The target was a winged helix-turn-helix domain-containing protein from Providencia.

Target sequence: MTDLPTVQNLMDNIDYNEKESMILLSGNVVYNPLKRTLSREKNVVNLSENESCLLKLLLIKTNSKREVMYEIWEKRGTIVTESSYYKLVRQLRQSFKKVDSMKI

Starting minibinder sequence: MSDRELLIKEGKKALKYLKREAKKSKRAAYLYKKLKKLVKQAETNPDNDEIFFKIIKYLVMVPN

Predicted starting complex, target first:
Amino acid sequence: MTDLPTVQNLMDNIDYNEKESMILLSGNVVYNPLKRTLSREKNVVNLSENESCLLKLLLIKTNSKREVMYEIWEKRGTIVTESSYYKLVRQLRQSFKKVDSMKI
Amino acid sequence: MSDRELLIKEGKKALKYLKREAKKSKRAAYLYKKLKKLVKQAETNPDNDEIFFKIIKYLVMVPN
């Protein structure tokens, strides 16, 4: 496929509440929010519930660190620090790195 | 080193990668432009959480 949607178009047109099963991200990476996976070619990486939720929140229109912390933890009655937020960011970055570095 | 300082450091590393890739990819050129502006803003406004959140948004997708 030589005419894949750009990341800009996907980010602008993706609604968290719509039932999208595949979202094209950077390069050849596809995010499946229903299965909570990142995939690139044959490589598949499972995301934790929190990693998948963070990625969804980063992709929608407008979020802040405080909104992310509320949606992931505080809404469920768990109070966390900024350290928990940045740890989750690092975990998500590692998942992207893993899907990109795995060889077929 | 604080998490914000680490994000700036990682942002600068990603910019070096994106600058090389921008000659071959419109996507890399787009990401480079957006991230460069944000990292500069973060250095001059280190207390602004919104800037750091936007850095995270672009940074998670850069392979480095």

All structures and binding effects were predicted from modelled interfaces, not measured.

## Round 1

The starting design received p.Asp49Ser/p.Ile56Phe/p.Met61Leu. Its Asp49 had formed a salt bridge with target Lys65, Ile56 had rested on target Leu58, Tyr85 and Val89, and Met61 on target Met11 and Phe96. With these changes, the target was predicted to find it a far looser partner. No reliable pose emerged, and no single change could be blamed.

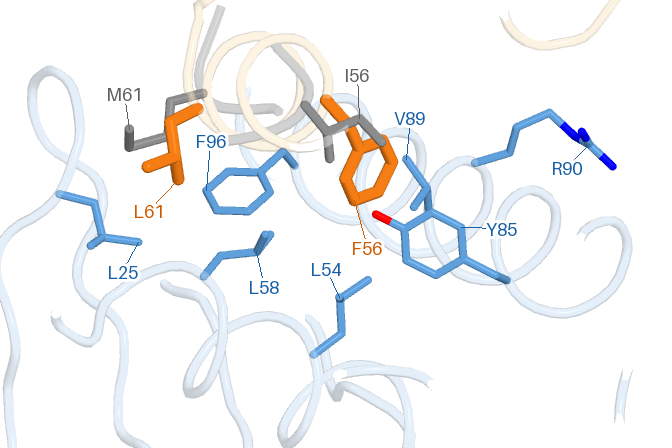
Changes p.Met61Leu/p.Ile56Phe overlaid on the earlier pose near target Leu58, Tyr85 and Phe96, with old side chains gray, new ones orange and target residues blue. In every panel, a dashed line is a polar contact in that particular model; the discussion ignores those that don't recur across predictions.

## Round 2

In p.Asp3Ser/p.Phe53Leu, binder Asp3 had touched target Tyr86 and paired with Arg90, while binder Phe53 had covered target Leu58, Asn63, Ser64, Lys65 and Val68. Set against the current lead, the variant was a much weaker predicted binder. Its placement was uncertain; losing the charge, the broad ring or both may have mattered.

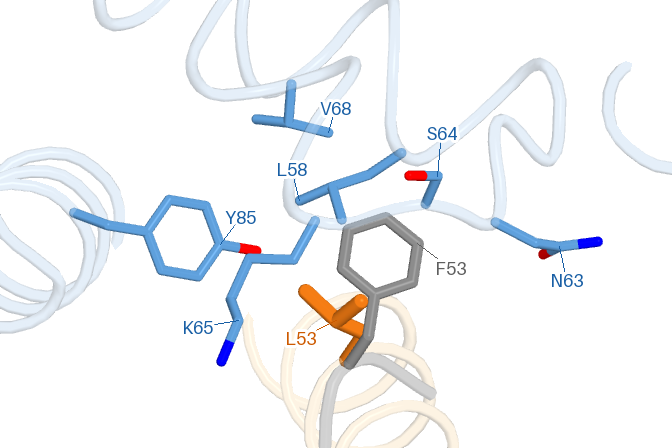
Change p.Phe53Leu beside target Leu58, Lys65 and Val68.

## Round 3

The combination p.Asp3Phe/p.Lys57Pro/p.Val60Ile replaced the binder's partner for target Arg90, a lysine lying against target Leu58, and a valine grazing target Leu58, Leu92, Arg93 and Phe96. The computed call on binding was strongly unfavorable, with no dependable pose. Proline lacks a backbone amide hydrogen and could have disrupted the third helix, although its effect was not isolated.

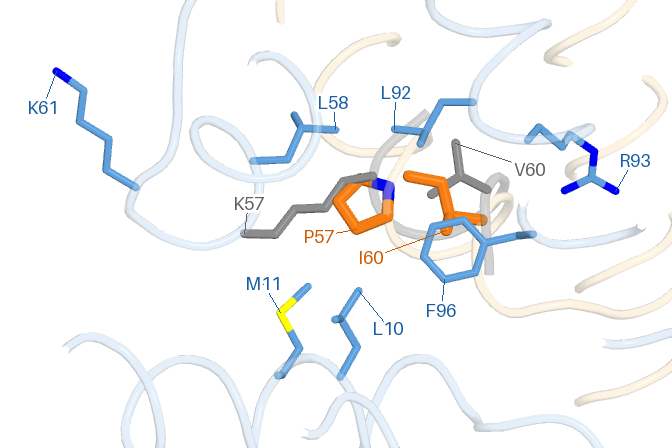
Changes p.Val60Ile/p.Lys57Pro near target Leu58, Leu92 and Phe96.

## Round 4

The change p.Pro63Tyr altered a residue in the binder's tail that had leaned on target Asp100. The target was expected to find this variant a far looser partner. No convincing complex formed, perhaps because proline's rigid ring had held the tail in shape.

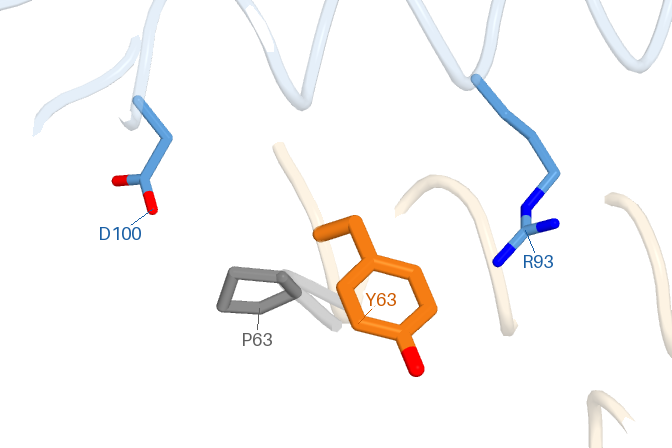
Change p.Pro63Tyr overlaid on the earlier pose near target Arg93 and Asp100.

## Round 5

With p.Phe53Asp, a small acid replaced the binder's ring over target Leu58, Val68 and Asn63 through Lys65. The variant was a stronger predicted binder and became the current lead.

In a shifted pose, Asp53 touched target Asn63 and Ser64 and hydrogen-bonded to the backbone of Lys65. Binder Lys57 reached target Lys61 and Thr62, and the backbone of binder Val62 bonded to target Arg93, while binder Asp49 lost its salt bridge. A carboxylate readily accepts hydrogen bonds from backbone amides, which may have offset the lost nonpolar packing.

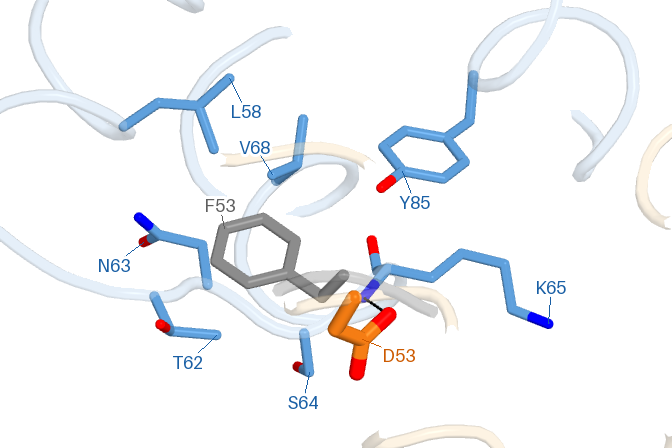
Change p.Phe53Asp beside target Asn63, Ser64 and Lys65.

## Round 6

Next came p.Val60Ala/p.Pro63Asn, where the binder's valine now sat against target Leu58, Leu92 and Arg93 and its proline against Asp100. The predicted effect on binding was strongly unfavorable, and no pose could be trusted. Reduced nonpolar bulk and a floppier tail were both plausible causes.

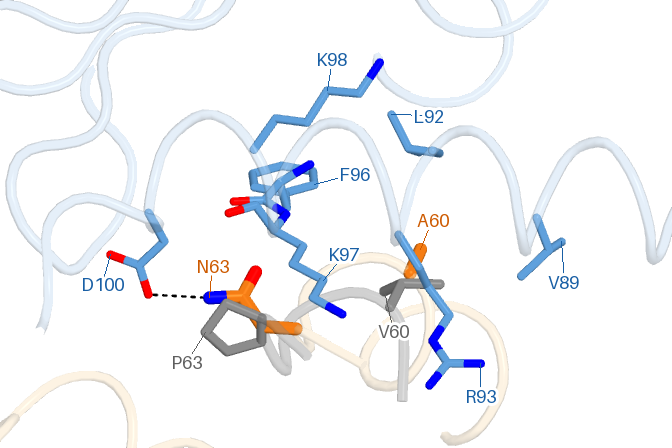
Changes p.Val60Ala/p.Pro63Asn near target Leu92, Arg93 and Asp100.

## Round 7

The pair p.Glu50Lys/p.Asp53Phe reversed a binder charge that had no steady partner and removed the acid bonded to target Lys65. The target was predicted to find this a looser partner. Lys50 made no lasting contact, and Phe53 covered target Leu58, Asn63, Ser64 and Val68. As the pose moved, binder Leu7 left target Tyr86 and binder Asp3 approached the like-charged target Glu82, either of which may have hurt.

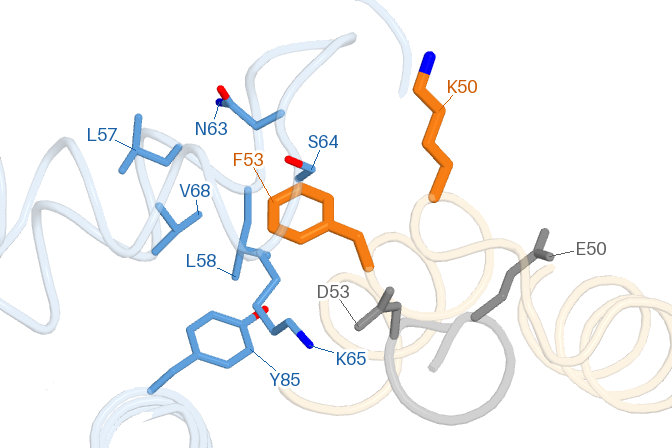
Changes p.Asp53Phe/p.Glu50Lys near target Leu58, Asn63 and Val68.

## Round 8

In p.Asp53Phe/p.Ile55Leu, the same exchange at 53 accompanied one at binder Ile55, which had no consistent target contact. Against the current lead, the variant was a weaker modelled binder. Leu55 stayed off the interface. Phe53 packed broadly and the bridge from binder Asp49 to target Lys65 returned, but the shifted pose gave up the contacts that binder Lys57 and Val62 had gained, apparently a poor trade.

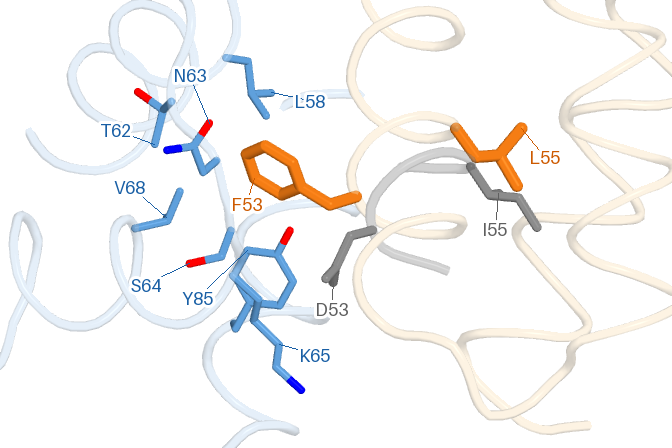
Changes p.Asp53Phe/p.Ile55Leu near target Leu58, Thr62 and Lys65.

## Round 9

The combination p.Leu6Gln/p.Asp53Phe joined the replacement of the acid bonded to target Lys65 with a change at binder Leu6, which lay outside the interface. The computed call was unfavorable. Gln6 found no partner, Phe53 regained its original contacts, and in the shifted pose binder Lys57 left target Lys61 and Thr62. Restoring the ring again seemed insufficient to replace the polar arrangement.

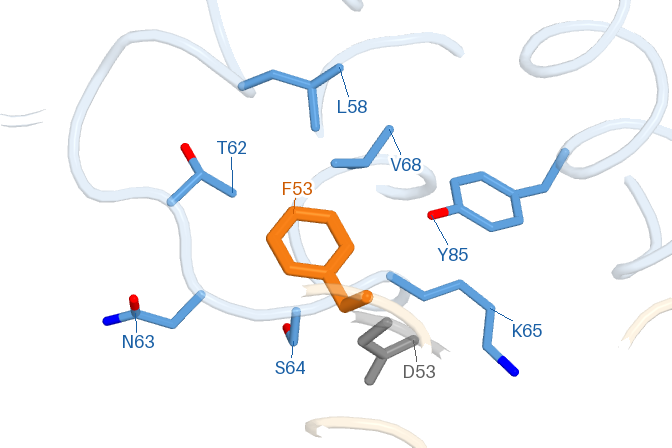
Change p.Asp53Phe beside target Leu58, Ser64 and Val68.

## Round 10

The changes p.Ile56Trp/p.Val60Trp enlarged two binder residues, the first resting on target Tyr85 and Val89, the second on Leu58, Leu92 and Arg93. The target was expected to find the variant a far looser partner. No credible pose resulted, suggesting that this closely packed surface could not accommodate both indole rings.

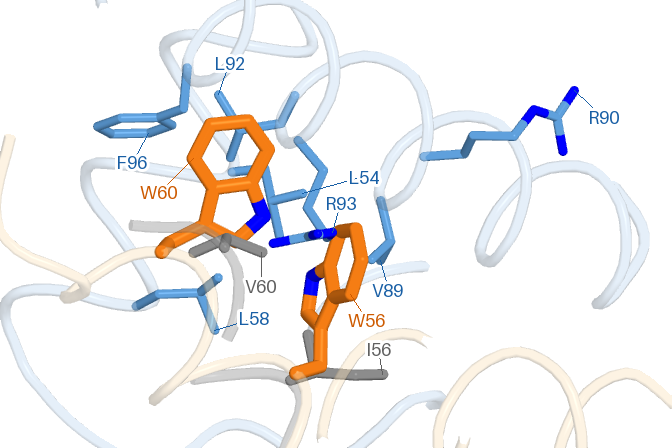
Changes p.Val60Trp/p.Ile56Trp overlaid on the earlier pose near target Leu58, Val89 and Leu92.

## Round 11

Here p.Leu6Gln was tested alone, at a binder position without steady target contact. The variant was a weaker predicted binder than the current lead. Gln6 likewise stayed clear of the target, while binder Met61 lost touch with target Leu25. The local contacts did not explain the decline.

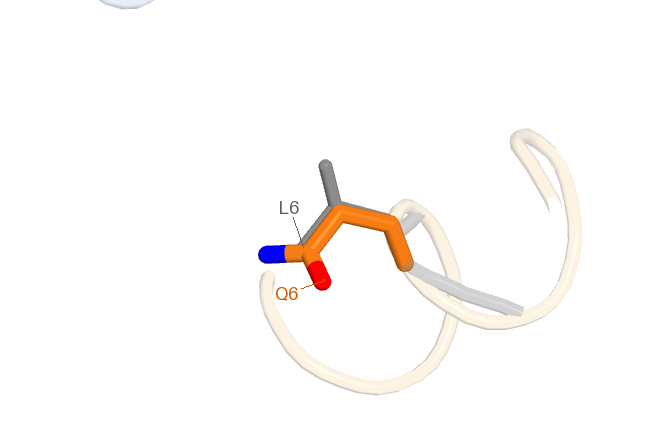
Change p.Leu6Gln, with the old binder overlaid on the new pose and no target residue close enough to draw.

## Round 12

The change p.Ile56Ser put a small polar group where the binder had packed against target Tyr85 and Val89. Its predicted effect was strongly unfavorable, leaving no well-defined complex. Serine probably left this nonpolar patch unfilled. Together with the larger replacements, which had never been tested alone, this suggested a preference for a medium-sized hydrophobic residue.

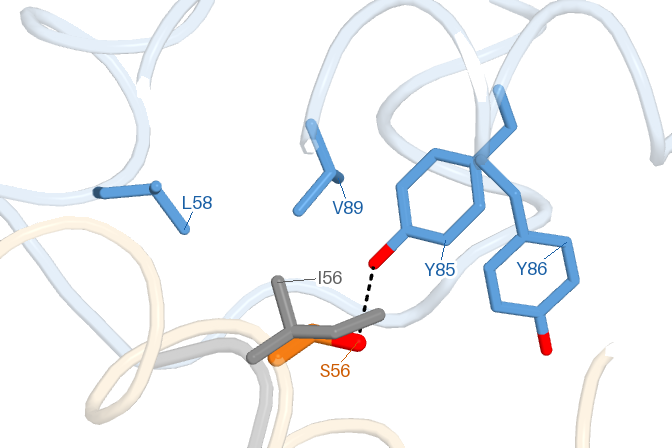
Change p.Ile56Ser near target Leu58, Tyr85 and Val89.

## Round 13

In p.Leu6Gln/p.Leu7Met/p.Asp53Phe, binder Leu6 had been free of the target, Leu7 had touched target Tyr86, and Asp53 had bonded to target Lys65. The target was predicted to find this a tighter partner, and all three changes entered the current lead.

Met7 remained on target Tyr86, and Phe53 covered target Leu58, Val68 and Thr62 through Lys65. Binder Asp3 gained a hydrogen bond to target Ser83, while binder Arg4 and Asp49 formed salt bridges with target Glu82 and Lys65, respectively. Only Met7 distinguished this variant from that of round 9, so it accounted for the gain in this background. Its flexible side chain may have let the first helix settle more closely.

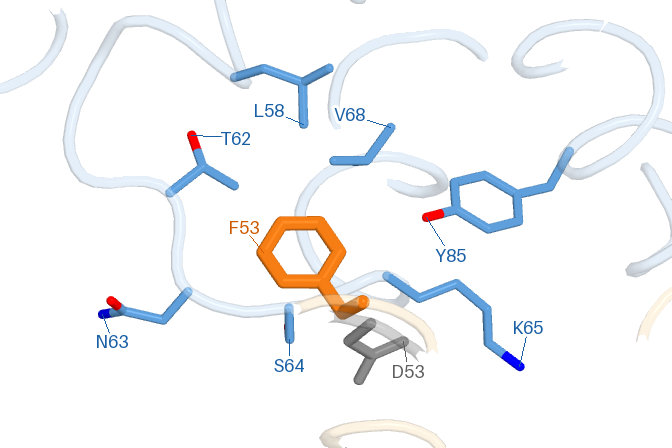
Change p.Asp53Phe beside target Leu58, Thr62 and Val68.

## Round 14

The set p.Arg4Tyr/p.Leu59Ala/p.Asn64Gln altered three binder residues. Arg4 had engaged target Glu82 and Tyr86, Leu59 had packed against and backbone-bonded to target Arg93, and Asn64 had brushed target Arg93 and Lys97. Against the current lead, the variant was a much weaker computed binder. It had no reliable pose, possibly because contacts at both ends of the interface were removed together.

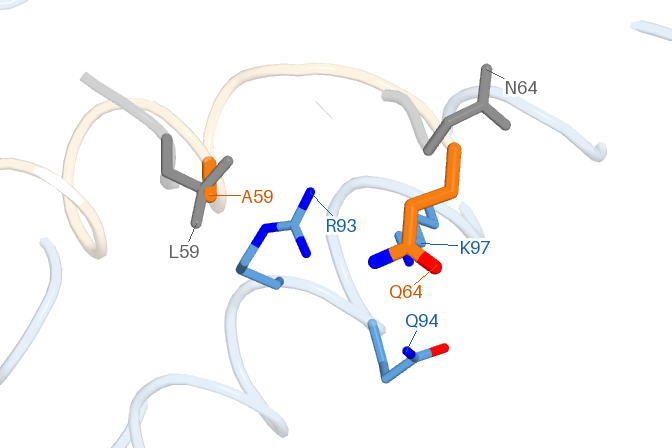
Changes p.Asn64Gln/p.Leu59Ala overlaid on the earlier pose near target Arg93, Gln94 and Lys97.

## Round 15

In p.Arg27Ile/p.Phe53Ile, binder Arg27 had only skimmed target Leu4, whereas Phe53 had spanned the patch from target Leu58 to Val68. The predicted call was strongly unfavorable, and the placement was unresolved. Isoleucine offered neither phenylalanine's flat face nor aspartate's hydrogen bonding, though the change at 27 could also have contributed.

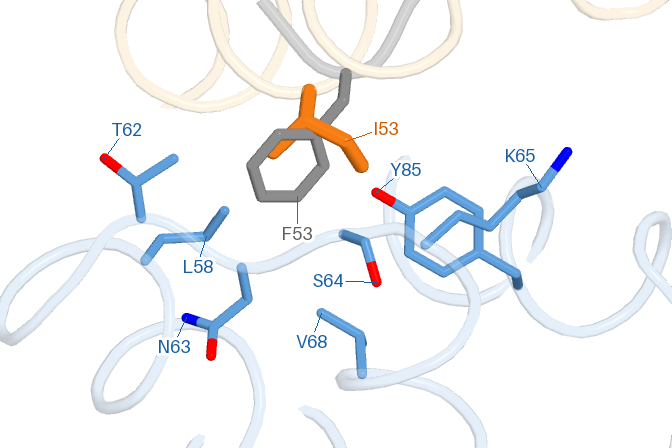
Change p.Phe53Ile beside target Leu58, Lys65 and Val68.

## Round 16

The pair p.Leu31Lys/p.Asn64Val changed a binder leucine with no steady target contact and the terminal asparagine, which lightly touched target Arg93 and Lys97. The target was expected to find this a tighter partner, and both changes joined the current lead.

Lys31 hydrogen-bonded to target Ser26, the backbone of Val64 bonded to target Arg93, and binder Pro63 returned to target Asp100. Binder Glu10 lost a salt bridge to target Lys97. Lysine's long polar reach and a better-seated tail could each have helped, but their effects were not separated.

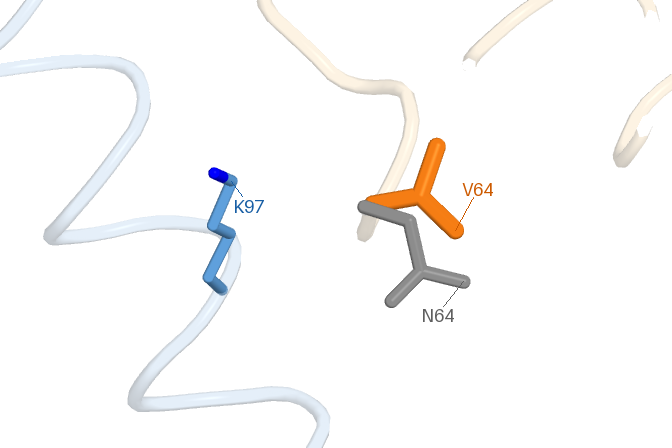
Change p.Asn64Val near target Lys97.

## Round 17

The change p.Phe52Leu shrank a binder residue that only grazed target Tyr86. Set against the current lead, the variant was a much weaker predicted binder. Leu52 made the same faint contact, but binder Arg4 lost its hold on target Glu82 and Tyr86. The ring may therefore have acted indirectly, supporting the position of the first helix.

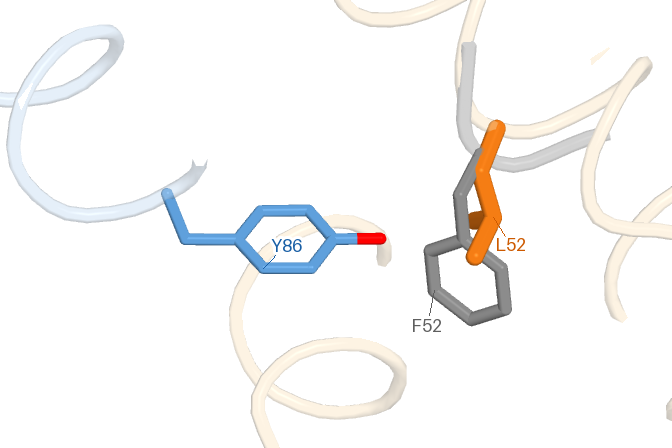
Change p.Phe52Leu near target Tyr86.

## Round 18

With p.Arg4Phe, the binder gave up an arginine that had paired with target Glu82 and packed on Tyr86, although it lay near the like-charged Lys65. The computed effect on binding was strongly unfavorable. Phe4 scarcely reached target Tyr86, the pose moved, and binder Asp3 lost its bridge to target Arg90. Arginine's charge and length had probably helped anchor this helix.

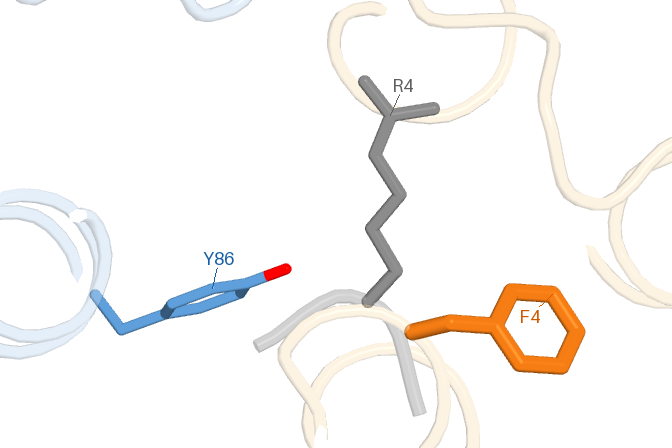
Change p.Arg4Phe near target Tyr86, with the old binder overlaid on the new pose.

## The final design and the target's preferences

The best design came from round 16 and differed from the start by p.Leu6Gln/p.Leu7Met/p.Leu31Lys/p.Asn64Val. It had a confidently modelled interface and far better predicted binding than the starting design.

Final sequence: MSDREQMIKEGKKALKYLKREAKKSKRAAYKYKKLKKLVKQAETNPDNDEIFFKIIKYLVMVPV

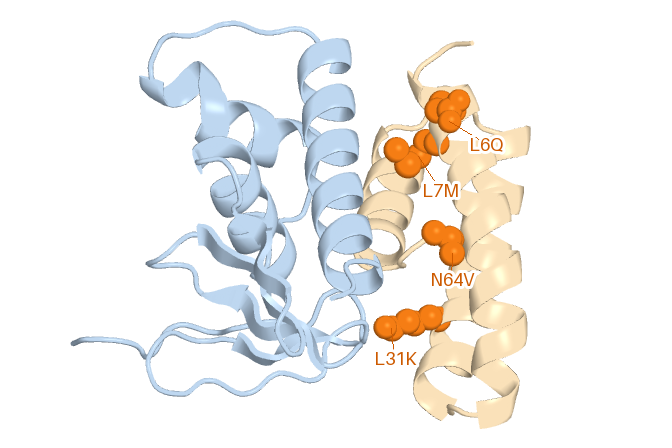
The final complex, with the target pale blue, the binder pale orange and side chains differing from the start as orange spheres.

The predictions favored a nonpolar center of moderate bulk: binder Ile56 on target Leu58, Tyr85 and Val89, binder Val60 on target Leu58, Leu92 and Phe96, and binder Met61 on target Ile14, Leu25 and Phe96. Position 53 depended on context. Aspartate outperformed phenylalanine in the starting background, but phenylalanine served well alongside Gln6 and Met7.

Around this center, the models favored complementary charges, with binder Asp3, Arg4, Glu10 and Asp49 facing target Arg90, Glu82, Arg93 and Lys65, respectively. They also favored methionine at binder position 7 against target Tyr86 and, as a pair, binder Lys31 reaching target Ser26 and binder Val64 beside target Arg93.

The clearest changes to avoid, each predicted to be costly on its own, were serine at binder position 56, phenylalanine at 4, tyrosine at 63 and leucine at 52. Paired tryptophans in the center and proline within the third helix were also disfavored, though only in combined changes.